# Designing a nanobody against ClpS

The target was the ATP-dependent Clp protease adaptor ClpS from Bacteroidota.

Target sequence: MKEKSKVHESIDSGKNKIWSLTLYNDDIHTFDYVIKALIEVCGHDFVQAEQCAFITHYKGRCQVRTGEREDLKPMKERLVVKELKAIIE

Starting nanobody, numbered sequentially along the chain: QVQLQESGGGLVQAGGSLRLSCAASGTIFRLYFFGWYRQAPGKERELVAGISSHSFALYADSVKSRFTISRDNAKNTVYLQMNSLKPEDTAVYYCAATTRFSKGFEYWGQGTQVTVSS

This is the structural model for those sequences.
């Protein structure tokens, strides 16, 4: 029970599932700060980072990466250290 | 700090076109993200188009393909080209600007009236 995520990953028939890392907007940061964070953490080029930041501003959220959960987890953690709201889903 | 002045509104028949302009002053234009909002009588203000500092544009579904937002960094001006206008587009149109990631926009113009007659 405590290891549901590990058990889920080890026995999940959907282990090829593509996960999403989603950024949510906040009331703290400038666009410049967010764009730099997306480039640094998620490997965006400037154009991609700016578009994701603006979509997040406009619609409230934006998917910024997809992939395996294990690849997304360190990215999420780095965004959270930068005080950004990010969720793997 | 940022001052925004809209122009180009007026009365137009359905199916016609207008181009709104938003002149910005008081700061570094190229760093700003801009939006056009509209507000019809008795309705909430709605964001109809937005443009990033590098000209990436987003649109509300109700105006998609009919409206085009653009910017001219040399003239410190944002435009809204409105084609195939409908009576439902009748509203006061506002230019807005921000550098902040937060929901909404920091600076607002006074608005310009657009009236589309049938």
């Amino acid at each position: 029970m405590k290891e549901k995520s590990k058990v889920h990953e080890s026995i999940d028939s959907g282990k090829n599932k593509i996960w999403s890392l989603t950024l949510y907007n906040d009331d703290i940061h400038t666009f410049d700060y967010v764009i730099k964070a997306l480039i640094e953490v998620c490997g965006h080029d400037f154009v991609q980072a700016e578009q994701c930041a603006f979509i997040t501003h406009y619609k409230g959220r934006c998917q910024v990466r997809t992939g395996e959960r294990e690849d997304l987890k360190p990215m999420k953690e780095r965004l959270v250290v930068k005080e950004l709201k990010a969720i793997i889903e | 700090q940022v001052q925004l002045q809209e122009s180009g509104g007026g009365l137009v028949q359905a199916g016609g076109s207008l181009r709104l302009s938003c002149a910005a002053s008081g700061t570094i234009f190229r760093l700003y993200f801009f939006g056009w909002y509209r507000q019809a009588p008795g309705k909430e203000r709605e964001l109809v188009a937005g443009i990033s500092s590098h000209s990436f544009a987003l649109y509300a579904d109700s105006v998609k393909s009919r409206f085009t937002i653009s910017r001219d960094n040399a003239k410190n001006t944002v435009y809204l080209q409105m084609n195939s206008l409908k009576p439902e587009d009748t509203a006061v149109y506002y230019c807005a600007a921000t550098t902040r990631f937060s929901k909404g926009f920091e600076y607002w113009g006074q608005g310009t009236q657009v009236t589309v007659s049938s």

Every structure and effect on binding described here was a prediction, presumably a reasonable guess, and none was measured.

## The CDR3 loop and the start of CDR2

The first candidate carried I51A+K103T. The binder's Ile51, in CDR2, only grazed the target's Phe54, while Lys103, in CDR3, brushed the target's Asn25, Asp26, Asp27 and His57. The pair scored far below the starting design, and no reliable binding pose emerged. Ile51 may have supported CDR2 from within, or the lysine's charge may have suited the nearby aspartates, but the two effects could not be separated.

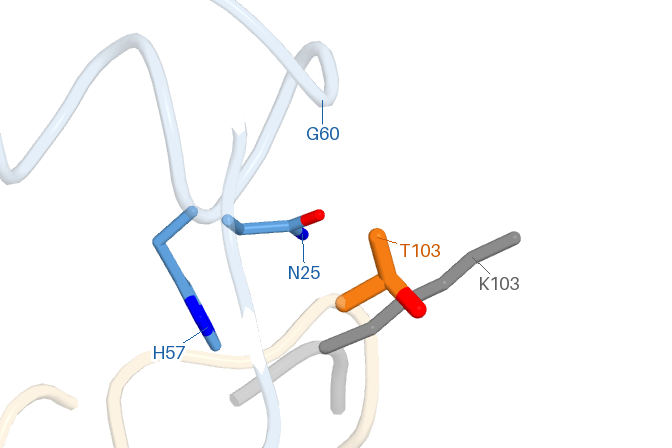
The K103T swap near the target's Asn25, His57 and Gly60, with the old side chain in gray, the new one in orange and target residues in blue. Dashes in these pictures mark polar contacts in a single prediction; the text goes by what most predictions agree on, which may be fewer bonds.

S102H changed a CDR3 serine that lay against the target's Asp27 and used its backbone to hydrogen-bond with Asp26 and His57. This candidate was inferior by the score. Histidine kept all those contacts, but the neighboring binder residue Phe101 lost touch with the target's Tyr24. The larger ring may have nudged the loop while adding nothing useful.

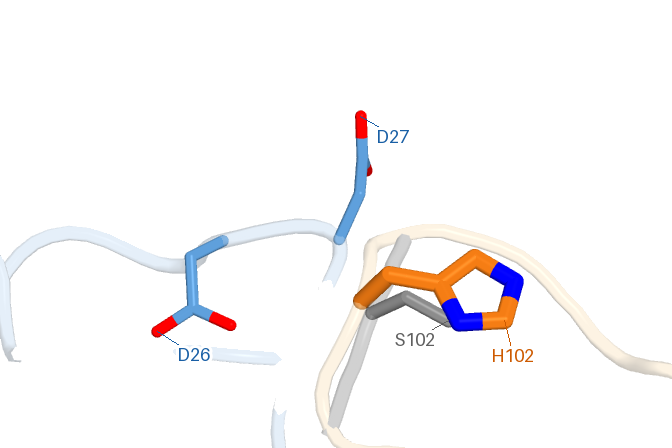
The S102H swap beside the target's Asp26 and Asp27.

Next came R100K, at a CDR3 arginine that skimmed the target from Asp27 through Phe31, and also His57. It scored below the starting design. Lysine preserved the positive charge but no longer reached Asp27 or Ile28, suggesting that arginine's longer reach and broader hydrogen-bonding tip suited this loop.

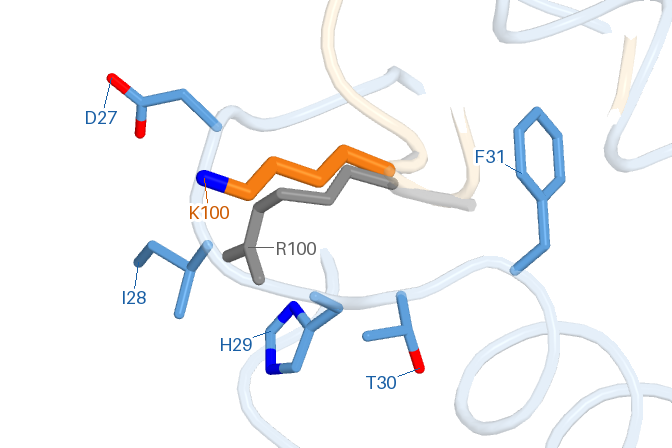
The R100K swap alongside target residues Asp27 through Phe31.

## CDR2 and CDR1 on the target's helices

S52M replaced a CDR2 serine that hydrogen-bonded to the target's Glu50 and nestled against both Glu50 and Phe54. The score fell far below that of the starting design, and the complex could not be modelled with confidence. Methionine has no hydroxyl to offer a carboxylate, and it was probably too long for this space as well.

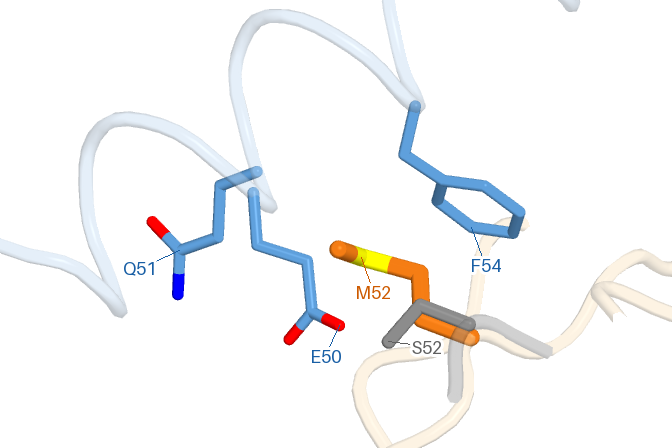
The S52M swap by the target's Glu50, Gln51 and Phe54.

One position along, S53P removed another serine that hydrogen-bonded to the target's Glu50. This candidate was superior by the score and became the best design so far. Proline only grazed Glu50, the binder's His54 lost its backbone bond to that residue, and Phe101 lost contact with the target's Tyr24. The contacts therefore did not explain the gain. Proline restricts the backbone and may have held CDR2 in a useful shape.

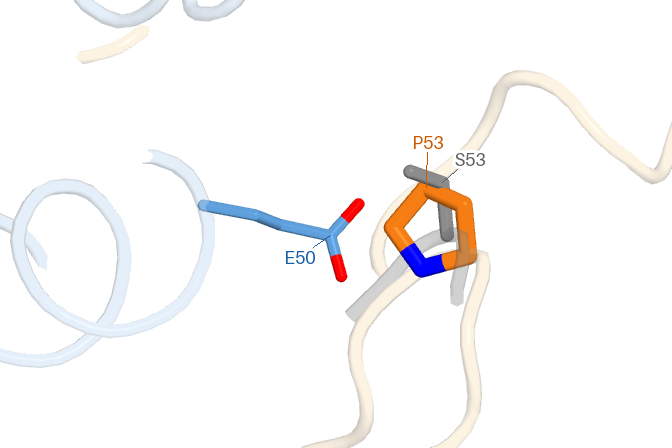
The S53P swap next to the target's Glu50.

With Pro53 carried forward, L58A shortened a CDR2 leucine that rested on the target's Phe54, Ile55 and Tyr58. It proved far inferior by the score, and no dependable pose was found. Those target residues formed a hydrophobic patch, which alanine's single methyl group was probably too small to cover.

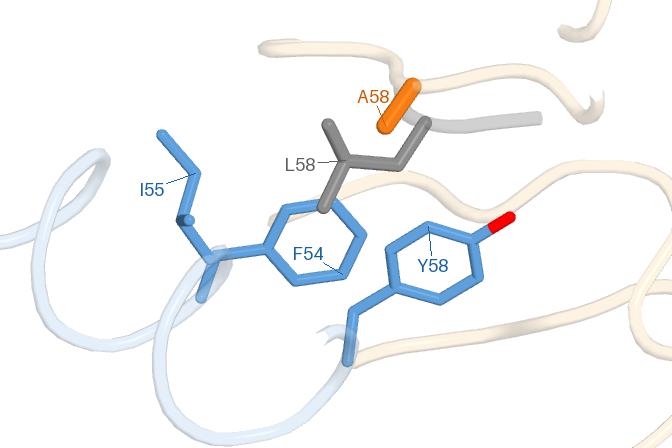
The L58A swap at the target's Phe54, Ile55 and Tyr58.

In CDR1, F33A removed a ring that lay against the target's Phe31, Glu50 and Phe54. The candidate scored below the best design so far. Alanine still met both phenylalanines but not Glu50. The binder's His54 regained its backbone bond to Glu50, while Phe101 recovered the target's Tyr24 but lost Thr30, Phe31 and its backbone bond to His57. In this setting, removing the CDR1 ring seemed to alter how CDR3 sat.

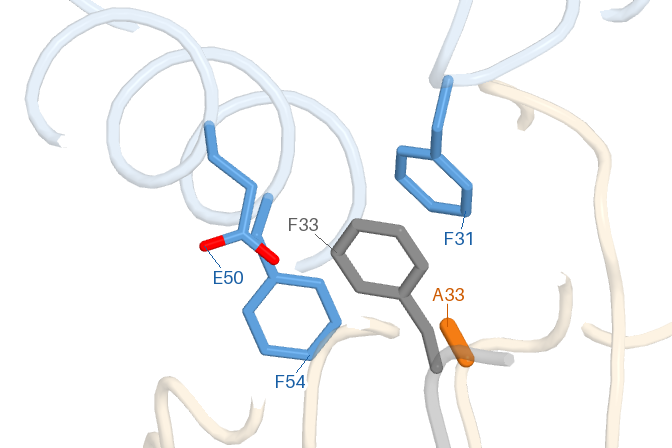
The F33A swap among the target's Phe31, Glu50 and Phe54.

F56Y added a hydroxyl to a CDR2 ring that contacted the target's Gln51, Phe54 and Ile55. By the score, it was inferior to the best design so far. Tyrosine touched the same residues and made no new hydrogen bond, so the contacts offered no clear cause. A polar group may have been costly to hold against this largely nonpolar surface.

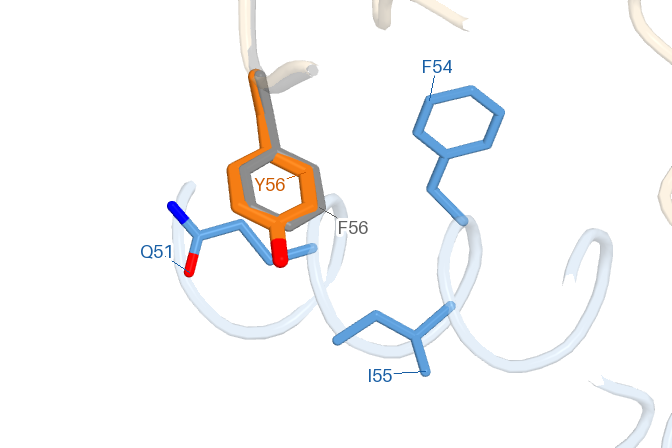
The F56Y swap against the target's Gln51, Phe54 and Ile55.

F33I+R100K revisited two binder positions: Phe33, which lay on the target's Phe31, Glu50 and Phe54, and Arg100, which lightly touched Asp27, His29 through Phe31, and His57. The combination scored far below the best design so far. Ile33 traded Glu50 for His57, and Lys100 drew away from Asp27 and Thr30. The binder's Phe56 lost the target's Ile55, while the target's Tyr58 exchanged a bond with the binder's Ala60 backbone for one with Phe34 and gained contact with Phe105. This suggested a shifted interface, although neither swap could be blamed alone.

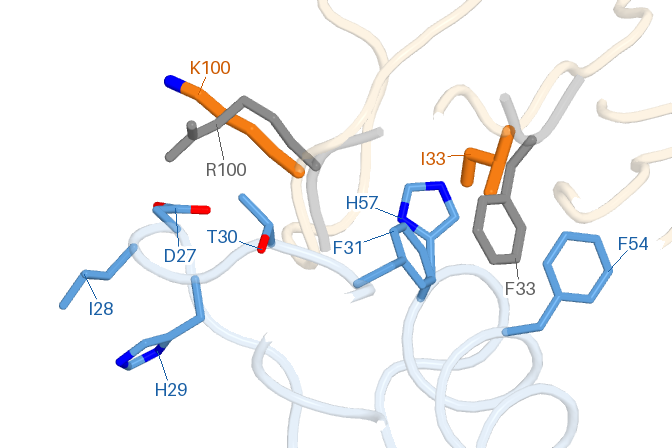
The F33I+R100K swaps with the target's Asp27 through Phe31, Phe54 and His57.

## Around the target's His57 and Tyr58

G104K put a long, charged side chain on a CDR3 glycine that by then made only glancing contact with the target's His57. It came out below the best design so far. Lysine likewise just brushed His57, though the binder's Lys103 now settled against the target's Asn25. Glycine's backbone freedom may have helped the loop turn.

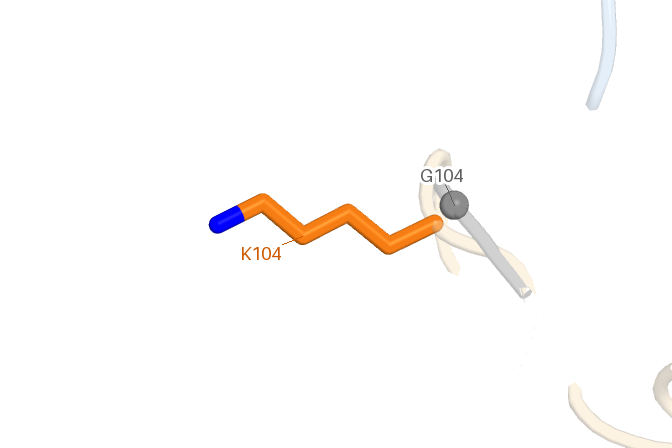
A close-up of the G104K swap, with no target residue near enough to be drawn.

Y59S trimmed a CDR2 tyrosine that had only slight contact with the target's Tyr58. The score was essentially unchanged, and the swap was not kept. Serine grazed the same residue, while the binder's His54 regained its backbone bond to the target's Glu50 and Ser52 slipped off the target's Phe54. The ring at binder position 59 apparently contributed little.

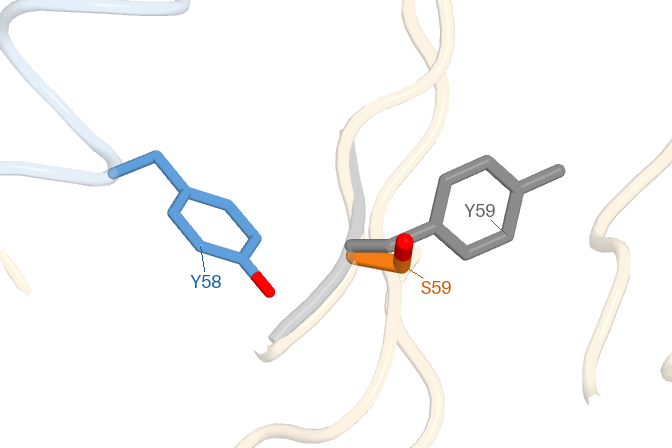
The Y59S swap near the target's Tyr58.

F105Y added a hydroxyl to the CDR3 phenylalanine that leaned on the target's His57. This candidate scored above the best design so far and took its place. Tyrosine preserved the packing and added a hydrogen bond to His57, while the binder's Phe101 exchanged contact with the target's Thr30 for Tyr24. The new bond was the likely benefit: unlike the hydroxyl at binder position 56, this one found a partner.

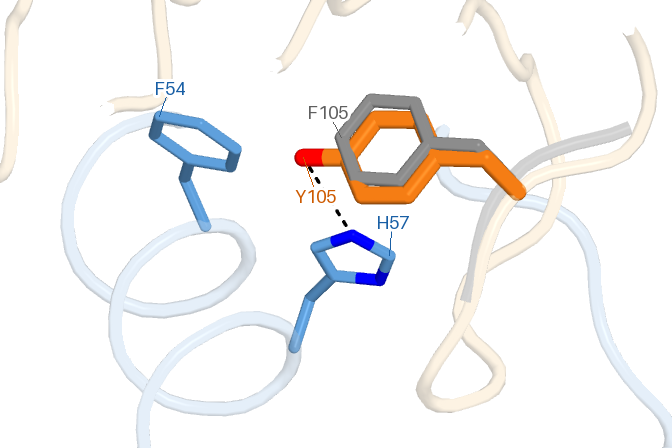
The F105Y swap with the target's Phe54 and His57.

## The target's pocket and the neighboring helix

On the design now carrying Pro53 and Tyr105, F101L changed the CDR3 residue that reached into a pocket on the target. Phe101 contacted the target's Leu23 through Asp26, Phe31, Val34, Ala53 and Thr56, and its backbone bonded to His29 and His57. The candidate was inferior by the score. Leucine kept both bonds and added packing on His57, but lost Leu23, Tyr24 and Asp26. The binder's Arg100 also lost a hydrogen bond to the target's Asp27 backbone. Leucine may have fitted less well with the surrounding loops as they stood.

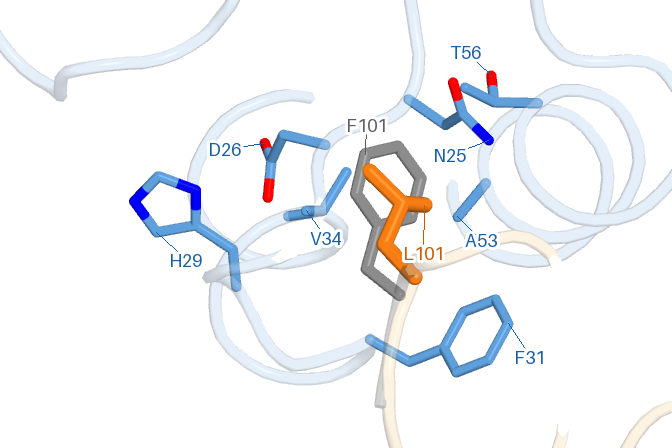
The F101L swap among the target's Asn25, Asp26, His29, Phe31, Val34, Ala53 and Thr56.

L58V placed a shorter, branched residue where the binder's leucine covered the target's Phe54, Ile55 and Tyr58. It scored far below the best design so far. Valine kept both aromatic contacts but missed Ile55. In CDR3, Arg100 lost its bond to the target's Asp27, and Phe101 moved off Leu23 and Tyr24 and onto Thr30. Together with L58A, this suggested that the patch needed leucine's reach as well as its hydrophobicity.

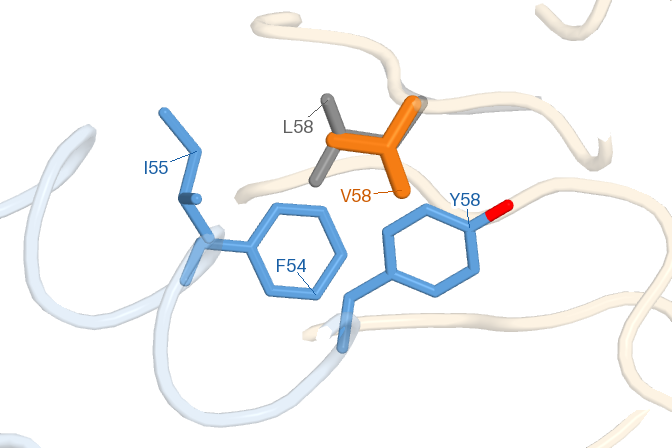
The L58V swap facing the target's Phe54, Ile55 and Tyr58.

I51L+F101W combined a change at the binder's Ile51, which grazed the target's Phe54, with a larger ring in place of Phe101, which filled the pocket and bonded to the target's His29 and His57. The score ranked this candidate below the best design so far. Leu51 still only grazed Phe54. Trp101 reached the target's Leu84 and added hydrogen bonds involving Asn25 and Ala53, but the binder's Arg100 and Ser102 lost their bonds to the target's Asp27 and Asp26, respectively. The bulky ring may have displaced its neighbors, though I51L could also have contributed.

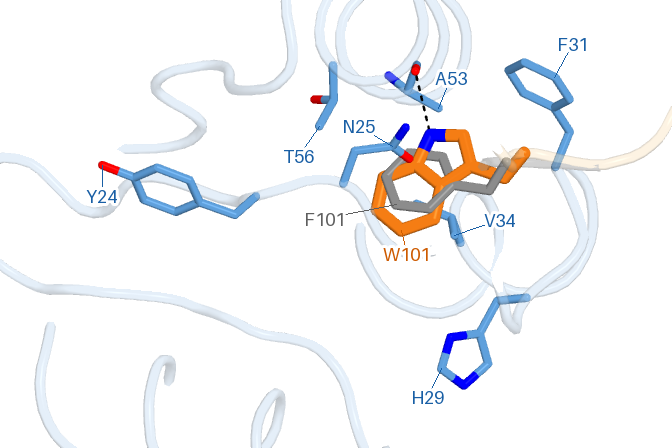
The F101W swap amid the target's Tyr24, Asn25, His29, Phe31, Val34, Ala53 and Thr56.

F33A+F101I replaced two binder rings that shared the target's Phe31. Phe33 also touched the target's Glu50 and Phe54, while Phe101 occupied the pocket. The pair was superior by the score and became the best design so far.

Ala33 retained Phe31 and Phe54. Ile101 contacted Asn25, Asp26, Phe31 and Val34, and kept the backbone bond to His29 but not to His57. The binder's Ser52, His54 and Arg100 each lost an interaction too, so the contacts did not account for the gain. Since F33A had scored lower alone, the two smaller residues may have let the loops settle together. However, F101I was never tried alone, and Tyr105 had arrived in the meantime.

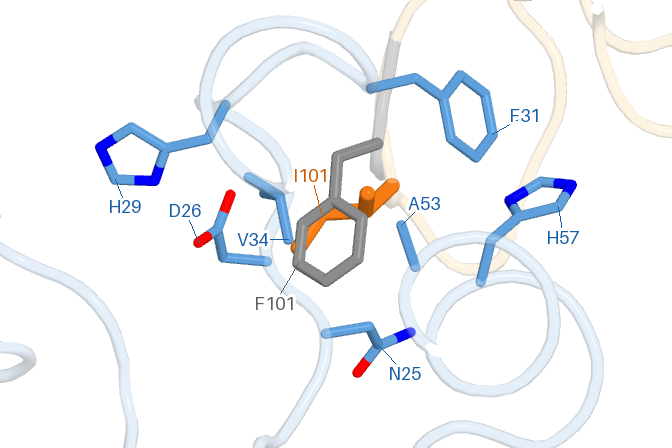
The F101I swap among the target's Asn25, Asp26, His29, Phe31, Val34, Ala53 and His57.

## What ClpS wants from a binder

The best design overall carried F33A+S53P+F101I+F105Y. It scored far above the starting design, and its interface was predicted with confidence.

Final sequence: QVQLQESGGGLVQAGGSLRLSCAASGTIFRLYAFGWYRQAPGKERELVAGISPHSFALYADSVKSRFTISRDNAKNTVYLQMNSLKPEDTAVYYCAATTRISKGYEYWGQGTQVTVSS

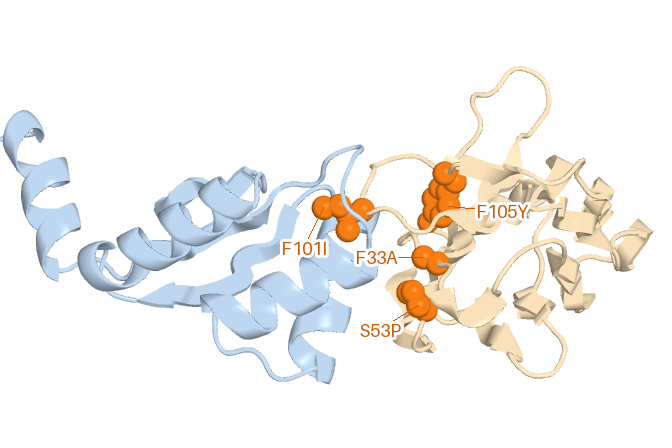
The whole final complex, with the target in pale blue, the binder in pale orange and side chains that differ from the start as orange spheres.

On the target's helices, the predictions favored hydrophobic cover for Phe54, Ile55 and Tyr58, supplied by the binder's Leu58 and Phe56, with framework Leu47 alongside. They also favored the small, polar Ser52 bonding to the target's Glu50, followed by Pro53, which rested on the target's Phe31 in the final model. The binder's His54 contacted the target's Phe46 and Glu50 but was never varied.

In CDR3, the preferred design placed a hydrophobic residue at 101, with isoleucine favored in the company of Ala33. Backbone bonds from binder positions 99, 101 and 102 held the target's Phe31, His29 and Asp26, respectively. Arg100 reached the target's Ile28 backbone, and Tyr105 offered His57 both a ring and a hydroxyl.

The predictions argued against shortening the binder's Leu58, putting bulky residues at 52, 102 or 104, adding a hydroxyl at 56, or substituting lysine at 100. Position 59 tolerated serine. Extra contacts did not guarantee stronger predicted binding, and positions 33 and 101 were best judged together.